Q: The target is an AlpA family transcriptional regulator from Pseudomonadota.

Target sequence: MTHINTLPETGFVRERDLIGNAKDAIRGIIPFSHATLWRKVKAEQFPAPVKLSTNVTAWRVEDIRTWISNQV

Starting nanobody, numbered sequentially along the chain: EVQLLESGGGEVQPGGSLRLSCAASGFTVGDYPMSWYRQAPGKQREWVSVIMLVDLTLYAESVKGRFTISRDNAKNTLYLQMSSLRAEDTAVYYCAKWVFPDDTGVERYWGQGTLVTVKP

Computed backbone of the complex, before any changes:
């Protein structure tokens, strides 16, 4: 965990930062598997990502913070 | 079995400080979002703070700047450092583990609570 930065205050995060990547020892922000993340996105239970370019998909940090605040 | 045991509550004067602890067993504290809630007499339980897996923290507006949530993964313990306490902070404080089942929203596992009393 000491290698992994906290969630930035603004900007975007990729899936690997959001849910982690055990292969690279990246701990995620939320305890979702890949399958769970996309199931919840499809069901509109988690914010949809934005496409920053053709091959770059990311989540707005503010959308993640808002989603967390709605879980309280 | 998941267990959460809060401690550190007590009586304190306005402007004082307390640190609450929540010892966890049956799971690793660092693997789940952990949170604090409180319930004043005759009131509904209200959220105070949450810490996510990478030390991302959020606070209720009423406690921002006065309370700090943290955890110690080696001791498997969640903390709430409270300062500048006010009479309206008097409540039973509960820690909670958040889980996210596939077919529901968030579910919370609760501790037994620890009483904080801010005396005039």
């Amino acid at each position: 965990m000491t290698h992994i930065n906290t969630l930035p205050e603004t900007g975007f995060v990729r899936e690997r930062d959001l849910i982690g990547n055990a292969k690279d020892a990246i701990r995620g922000i939320i305890p979702f598997s890949h399958a769970t993340l996309w199931r919840k996105v499809k069901a509109e239970q988690f914010p949809a990502p934005v496409k920053l370019s053709t091959n770059v998909t990311a989540w707005r940090v503010e959308d993640i913070r808002t989603w967390i605040s709605n879980q309280v | 079995e998941v267990q959460l045991l809060e401690s550190g509550g007590g009586e304190v004067q306005p402007g004082g400080s307390l640190r609450l602890s929540c010892a966890a067993s049956g799971f690793t504290v660092g693997d789940y979002p952990m949170s604090w809630y409180r319930q004043a007499p005759g009131k509904q339980r209200e959220w105070v703070s949450v810490i996510m897996l990478v030390d991302l923290t959020l606070y209720a507006e009423s406690v921002k700047g006065r309370f700090t949530i943290s955890r110690d993964n080696a001791k498997n313990t969640l903390y709430l450092q409270m300062s500048s306490l006010r009479a309206e902070d008097t409540a039973v404080y509960y820690c909670a583990k958040w889980v996210f089942p596939d077919d529901t929203g968030v579910e919370r596992y609760w501790g037994q609570g620890t009483l904080v009393t801010v005396k005039p």

A: Every structure and binding effect described here is computed, not measured.

Q: What does Val54Ser do in the binder's CDR2?

A: It is predicted to bind worse. Valine rests against target Ile29, whereas the serine design has no reliable pose. Losing a nonpolar contact may be the cost.

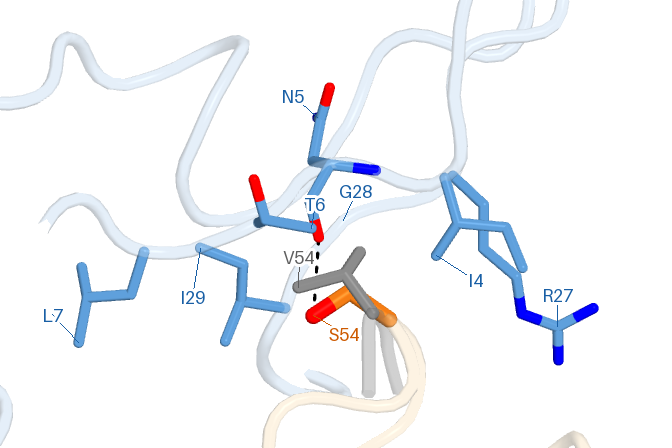
Val54Ser near target Arg27 and Ile29, with the old side chain gray, the new one orange and target residues blue. Throughout, dashed lines are the polar contacts of just the one model drawn; the description keeps to bonds found in a majority of the models.

Q: What about Trp98Leu in CDR3?

A: This design is predicted to bind better, so Leu98 is carried forward. Tryptophan lay against target Gln71 and Val72, while leucine only grazes Val72. Backbone hydrogen bonds to target Lys40 disappear, but CDR2 gains contacts with target Arg27, Ile29 and Val72. The smaller residue may let that loop settle closer.

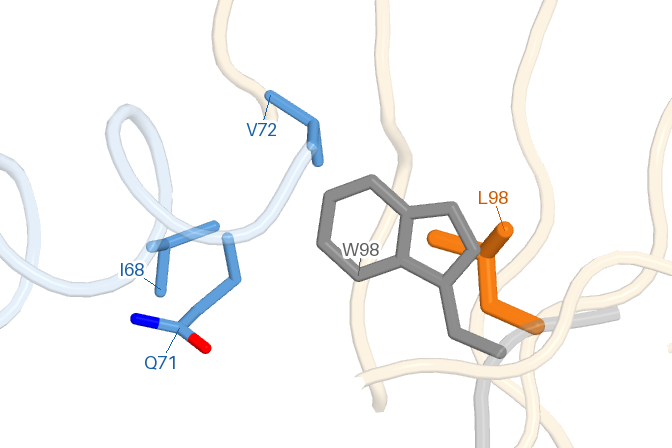
Trp98Leu beside target Ile68, Gln71 and Val72.

Q: And Asp31Glu + Val54Trp, in CDR1 and CDR2?

A: Predicted binding is worse than for the best design so far. Both new residues hydrogen-bond with target Arg27, but that arginine loses its salt bridge to binder Asp31 and its bond to binder Gly30. Either mutation could be responsible.

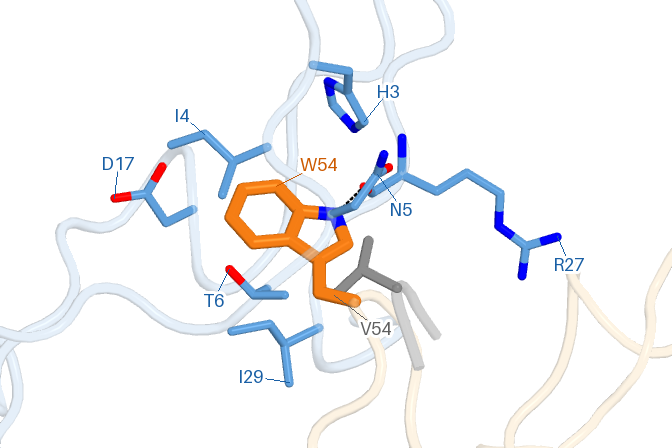
Val54Trp near target Arg27 and Ile29.

Q: How does Val106His in CDR3 fare?

A: It is predicted to bind far worse, with no dependable pose. Valine only brushes target Gln71, so that contact hardly explains so large a drop.

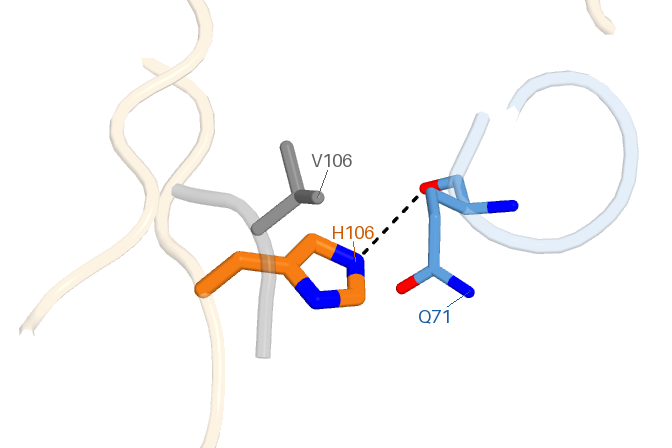
Val106His beside target Gln71.

Q: What happens with Leu56Tyr in CDR2?

A: Better binding is predicted, and Tyr56 joins Leu98 in the best design so far. The ring keeps leucine's contacts with target Leu7 and Ile29 and also reaches Ile68, probably covering this hydrophobic patch more fully. Nearby, binder Met52 gains target Ile29, and binder Val54 gains target Gly28.

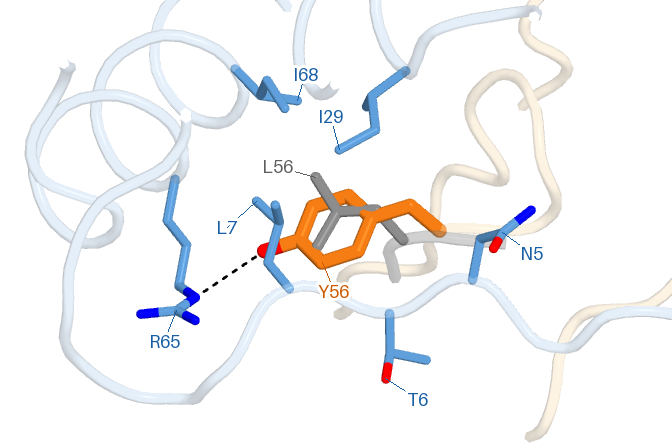
Leu56Tyr among target Leu7, Ile29 and Ile68.

Q: What about Val54Thr?

A: It is predicted to bind far worse. Threonine still touches target Arg27 and Gly28 but loses Ile29. It resembles valine in shape, with a hydroxyl replacing a methyl, which suggests that polarity is unwelcome here.

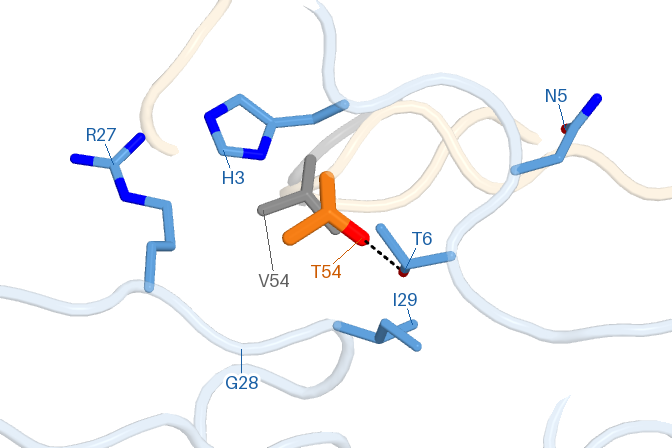
Val54Thr beside target Arg27, Gly28 and Ile29.

Q: And Tyr56Leu + Pro101Leu, in CDR2 and CDR3?

A: The pair is predicted to bind worse. Leu56 touches only target Leu7, giving up Ile29 and Ile68, and its CDR2 neighbors lose packing too. Leu101 keeps proline's backbone bond to target Lys40, and CDR3 adds bonds to target Arg39 and Lys40, apparently without making up the loss.

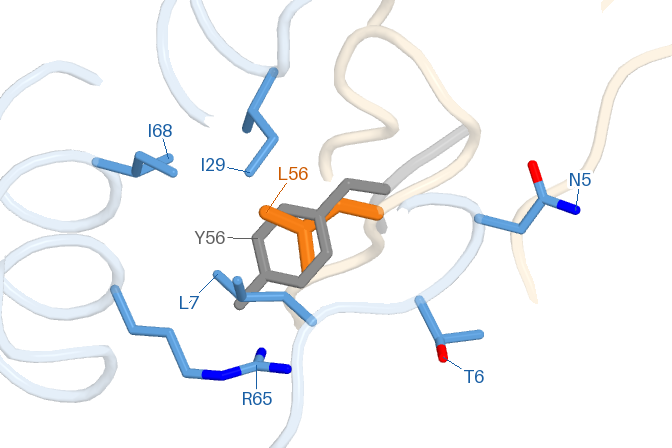
Tyr56Leu near target Leu7, Ile29 and Ile68.

Q: What does Leu53Asp + Leu98Glu do in those same loops?

A: Predicted binding is far worse, and the binder cannot be placed with confidence. Leu53 sat against target Ile29 and Pro31, and Leu98 lay near target Val72. Burying charges against these nonpolar residues is probably costly, though the two effects cannot be separated.

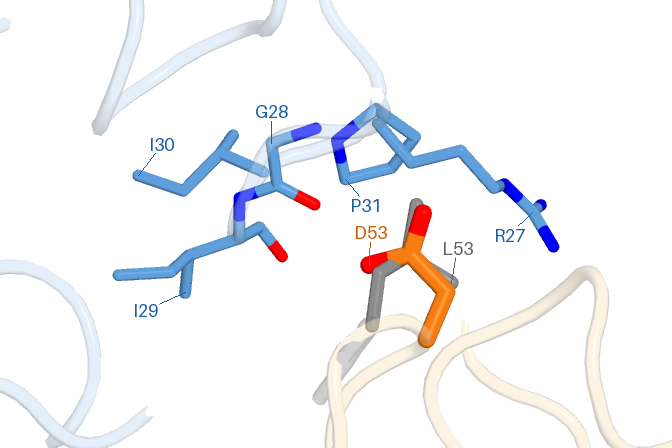
Leu53Asp, laid onto the earlier design's pose, near target Ile29 and Pro31.

Q: How about Arg108Leu in CDR3?

A: This is predicted to bind far worse. Arginine hydrogen-bonds to the backbone of target Gln71 and Val72, at the end of the chain. Leucine's side chain cannot donate such bonds and finds no lasting contact.

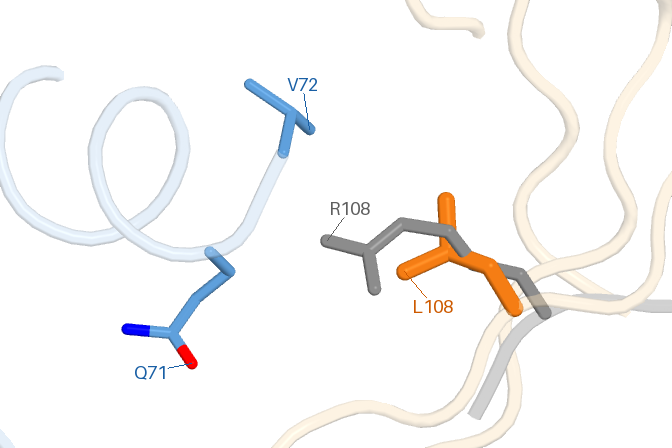
Arg108Leu near target Gln71 and Val72.

Q: And Asp31Leu in CDR1?

A: Predicted binding is about the same, so Asp31 stays. Leucine only skims target Arg27, giving up the salt bridge, and binder Asp102 also loses its bridge to target Arg39. Neither charge pair seems essential.

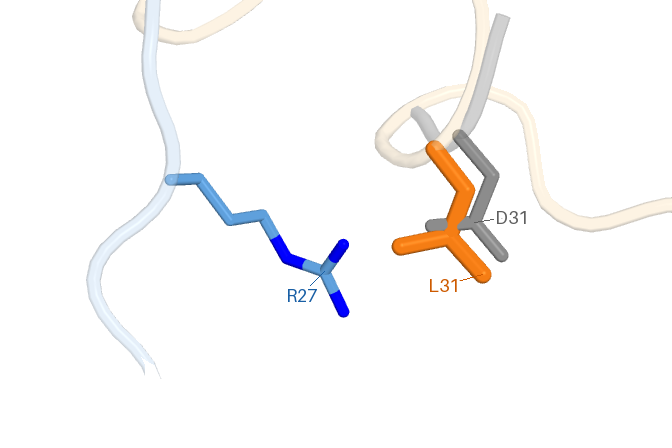
Asp31Leu beside target Arg27.

Q: What comes of Val50Met in CDR2?

A: Far worse binding is predicted. Methionine keeps valine's contact with target Val72 and adds Ile68, while binder Leu58 loses target Arg65. The longer side chain may crowd the interface, but the contacts do not clearly explain the drop.

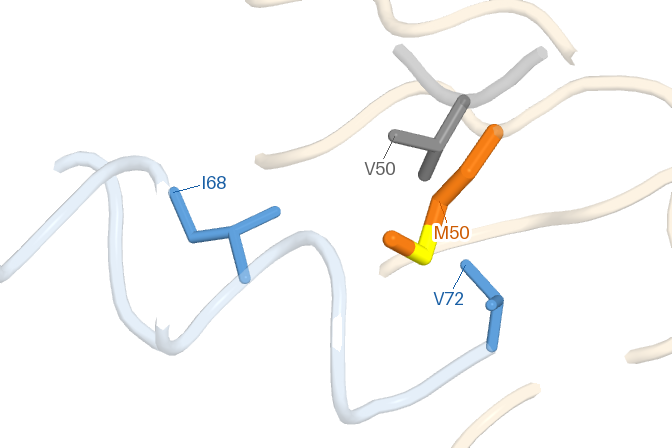
Val50Met beside target Ile68 and Val72.

Q: What about Tyr56Leu + Leu58His, both in CDR2?

A: Together they are predicted to bind far worse. His58 keeps leucine's contacts with target Arg65 and Ile68 and adds a hydrogen bond to Ser69, but binder position 56 no longer reaches target Ile68. The smaller Leu56, the more polar His58 or both may outweigh the new bond.

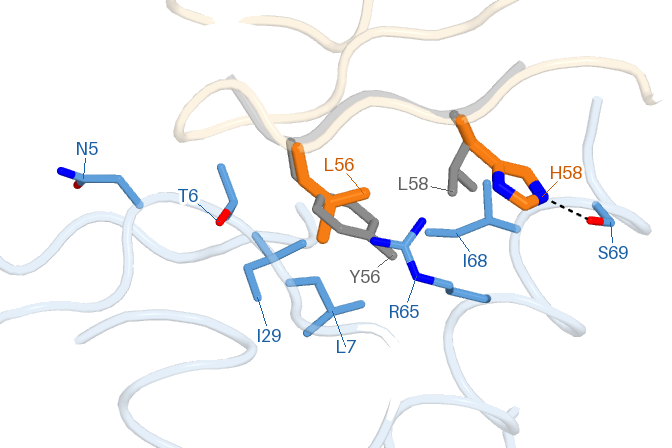
Tyr56Leu + Leu58His near target Leu7, Ile29, Arg65, Ile68 and Ser69.

Q: And Val54Thr + Tyr56Gly?

A: This design is predicted to bind far worse and has no trustworthy pose. Both original side chains touched target Ile29. Threonine was already unfavorable alone, and glycine removes the ring that also covered target Leu7 and Ile68.

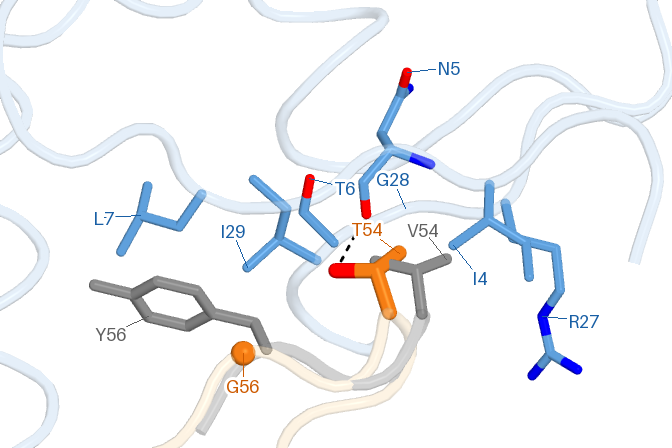
Val54Thr + Tyr56Gly near target Leu7, Arg27 and Ile29.

Q: How does Leu53Gln do?

A: It is predicted to bind worse. Glutamine still touches target Pro31 and bonds to the backbone of target Gly28. However, it loses both the packing and the backbone-to-backbone hydrogen bond with target Ile29, which likely help anchor CDR2.

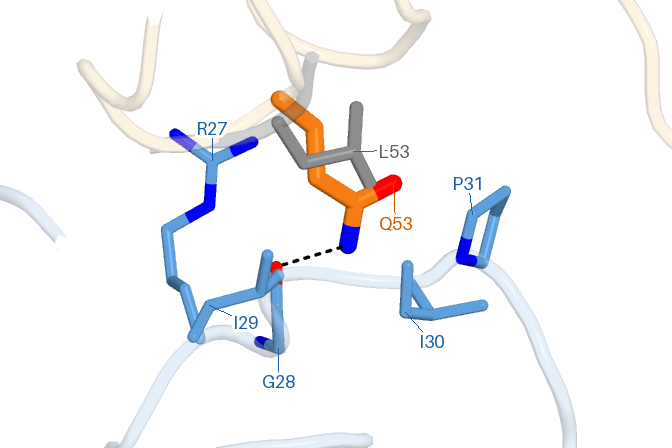
Leu53Gln beside target Gly28, Ile29 and Pro31.

Q: What about Asp102Trp in CDR3?

A: Predicted binding gets worse. Tryptophan lies against target Thr36 and Arg39 and keeps the backbone bond to Lys40, but loses aspartate's hydrogen bond to Thr36 and salt bridge with Arg39. Bulk seems a poor substitute for polar pairing on this helix.

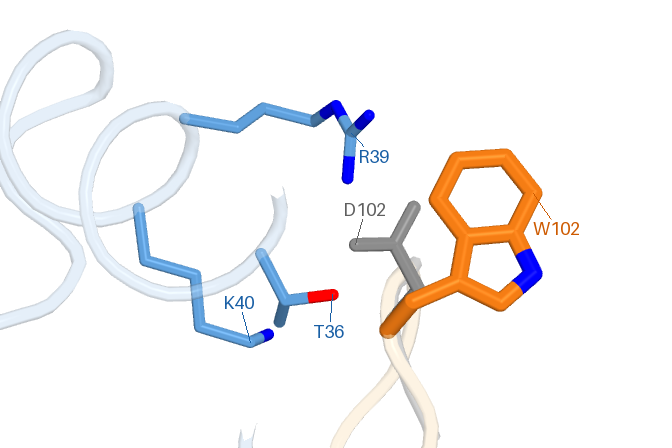
Asp102Trp beside target Thr36, Arg39 and Lys40.

Q: And Met52Phe + Val54Ser in CDR2?

A: The combination is predicted to bind far worse, with no convincing pose. Met52 had spanned target Ile29 and Ile68, and Val54 had covered target Arg27 through Ile29. Serine was unfavorable earlier, so phenylalanine's share is unclear from this pair.

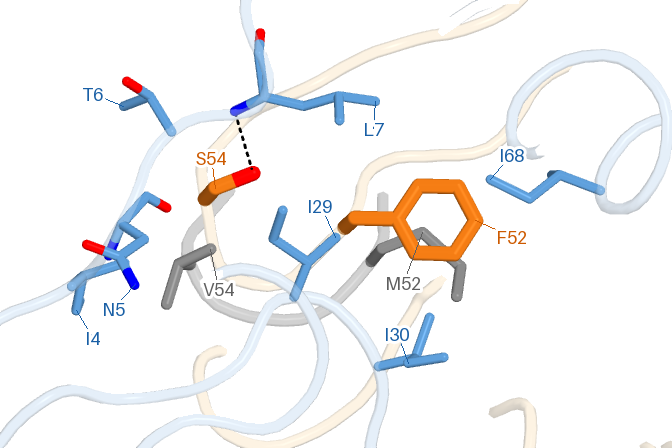
Met52Phe + Val54Ser near target Leu7, Ile29 and Ile68.

Q: What does Tyr56Phe + Pro101Leu do?

A: It is predicted to bind better and becomes the best design so far. Phe56 keeps target Ile29 and Ile68 and trades Leu7 for Val61 and Arg65. Leu101 only grazes target Lys40, where proline had a backbone bond, but the backbones of binder Thr57, Asp102 and Asp103 gain bonds to target Arg65, Arg39 and Lys40, respectively.

The earlier Tyr56Leu + Pro101Leu design differs only at position 56, so phenylalanine is favored over leucine there. Whether it beats tyrosine without Leu101 remains open.

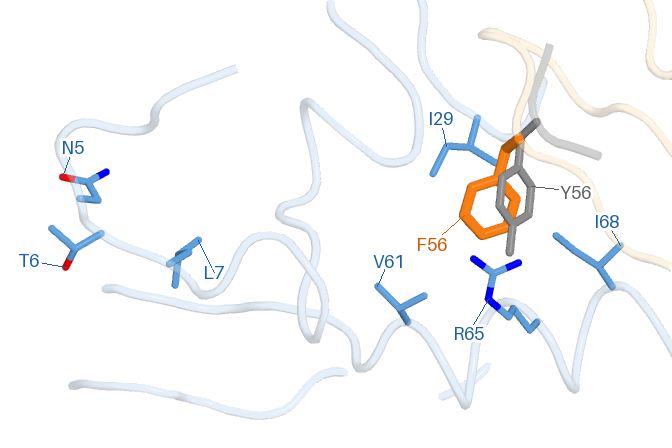
Tyr56Phe among target Ile29, Val61, Arg65 and Ile68.

Q: What about Met52Phe alone?

A: Far worse binding is predicted. The ring keeps methionine's contacts with target Ile29 and Ile68 and adds Ile30 and Pro31, so lost contacts are not the explanation. A rigid ring may fit less comfortably than flexible methionine.

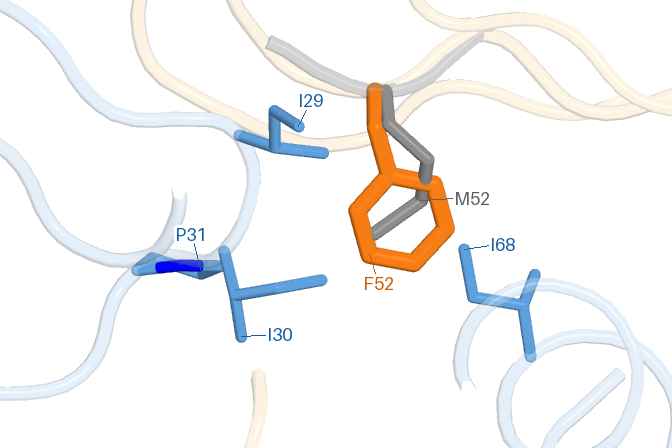
Met52Phe among target Ile29, Ile30, Pro31 and Ile68.

Q: And Asp102Ser + Gly105Ala in CDR3?

A: This pair is predicted to bind worse. Ser102 keeps the backbone bonds to target Arg39 and Lys40 but loses the salt bridge and the bond to target Thr36. Binder position 105 makes no stable contact either way, though alanine could affect the loop's shape.

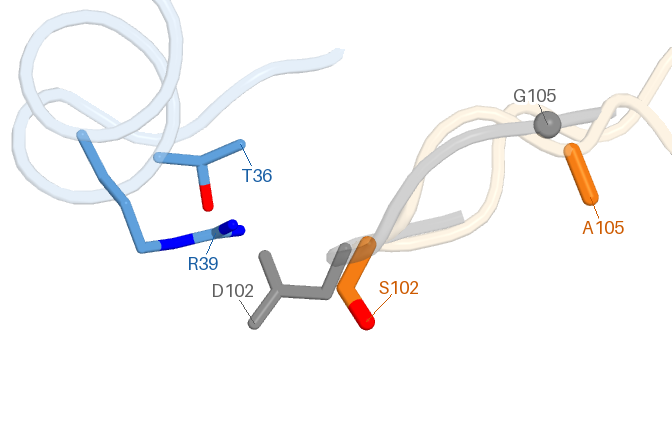
Asp102Ser + Gly105Ala near target Thr36 and Arg39.

Q: Which design is best overall?

A: Trp98Leu + Leu56Phe + Pro101Leu is predicted to bind far better than the start, with moderate confidence in the modelled interface.

Its sequence: EVQLLESGGGEVQPGGSLRLSCAASGFTVGDYPMSWYRQAPGKQREWVSVIMLVDFTLYAESVKGRFTISRDNAKNTLYLQMSSLRAEDTAVYYCAKLVFLDDTGVERYWGQGTLVTVKP

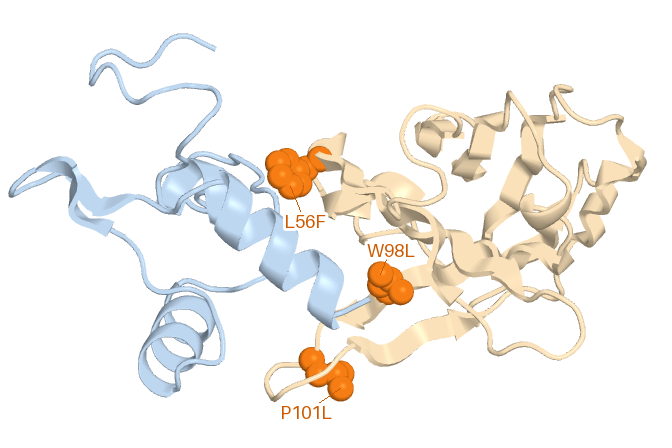
The whole complex, with the target pale blue, the binder pale orange and the side chains of binder Phe56, Leu98 and Leu101 as orange spheres.

Q: What does this target want from a binder?

A: The predictions favor a nonpolar CDR2 over target Ile29, Pro31 and Ile68. On the binder, that means an aromatic ring at 56, leucine at 53 and valine at 54, supported by Val50, Met52 and Leu58. In CDR3 they favor leucine over tryptophan at 98, valine over histidine at 106, Asp102 facing the target's Thr36 to Lys40 stretch, and Arg108 bonding to the target's terminal backbone.

They disfavor polar side chains at binder positions 53 and 54, extra bulk at 50 and 52, and the loss of side-chain hydrogen bonds at 102 and 108. Fit appears to matter more than simply adding contacts.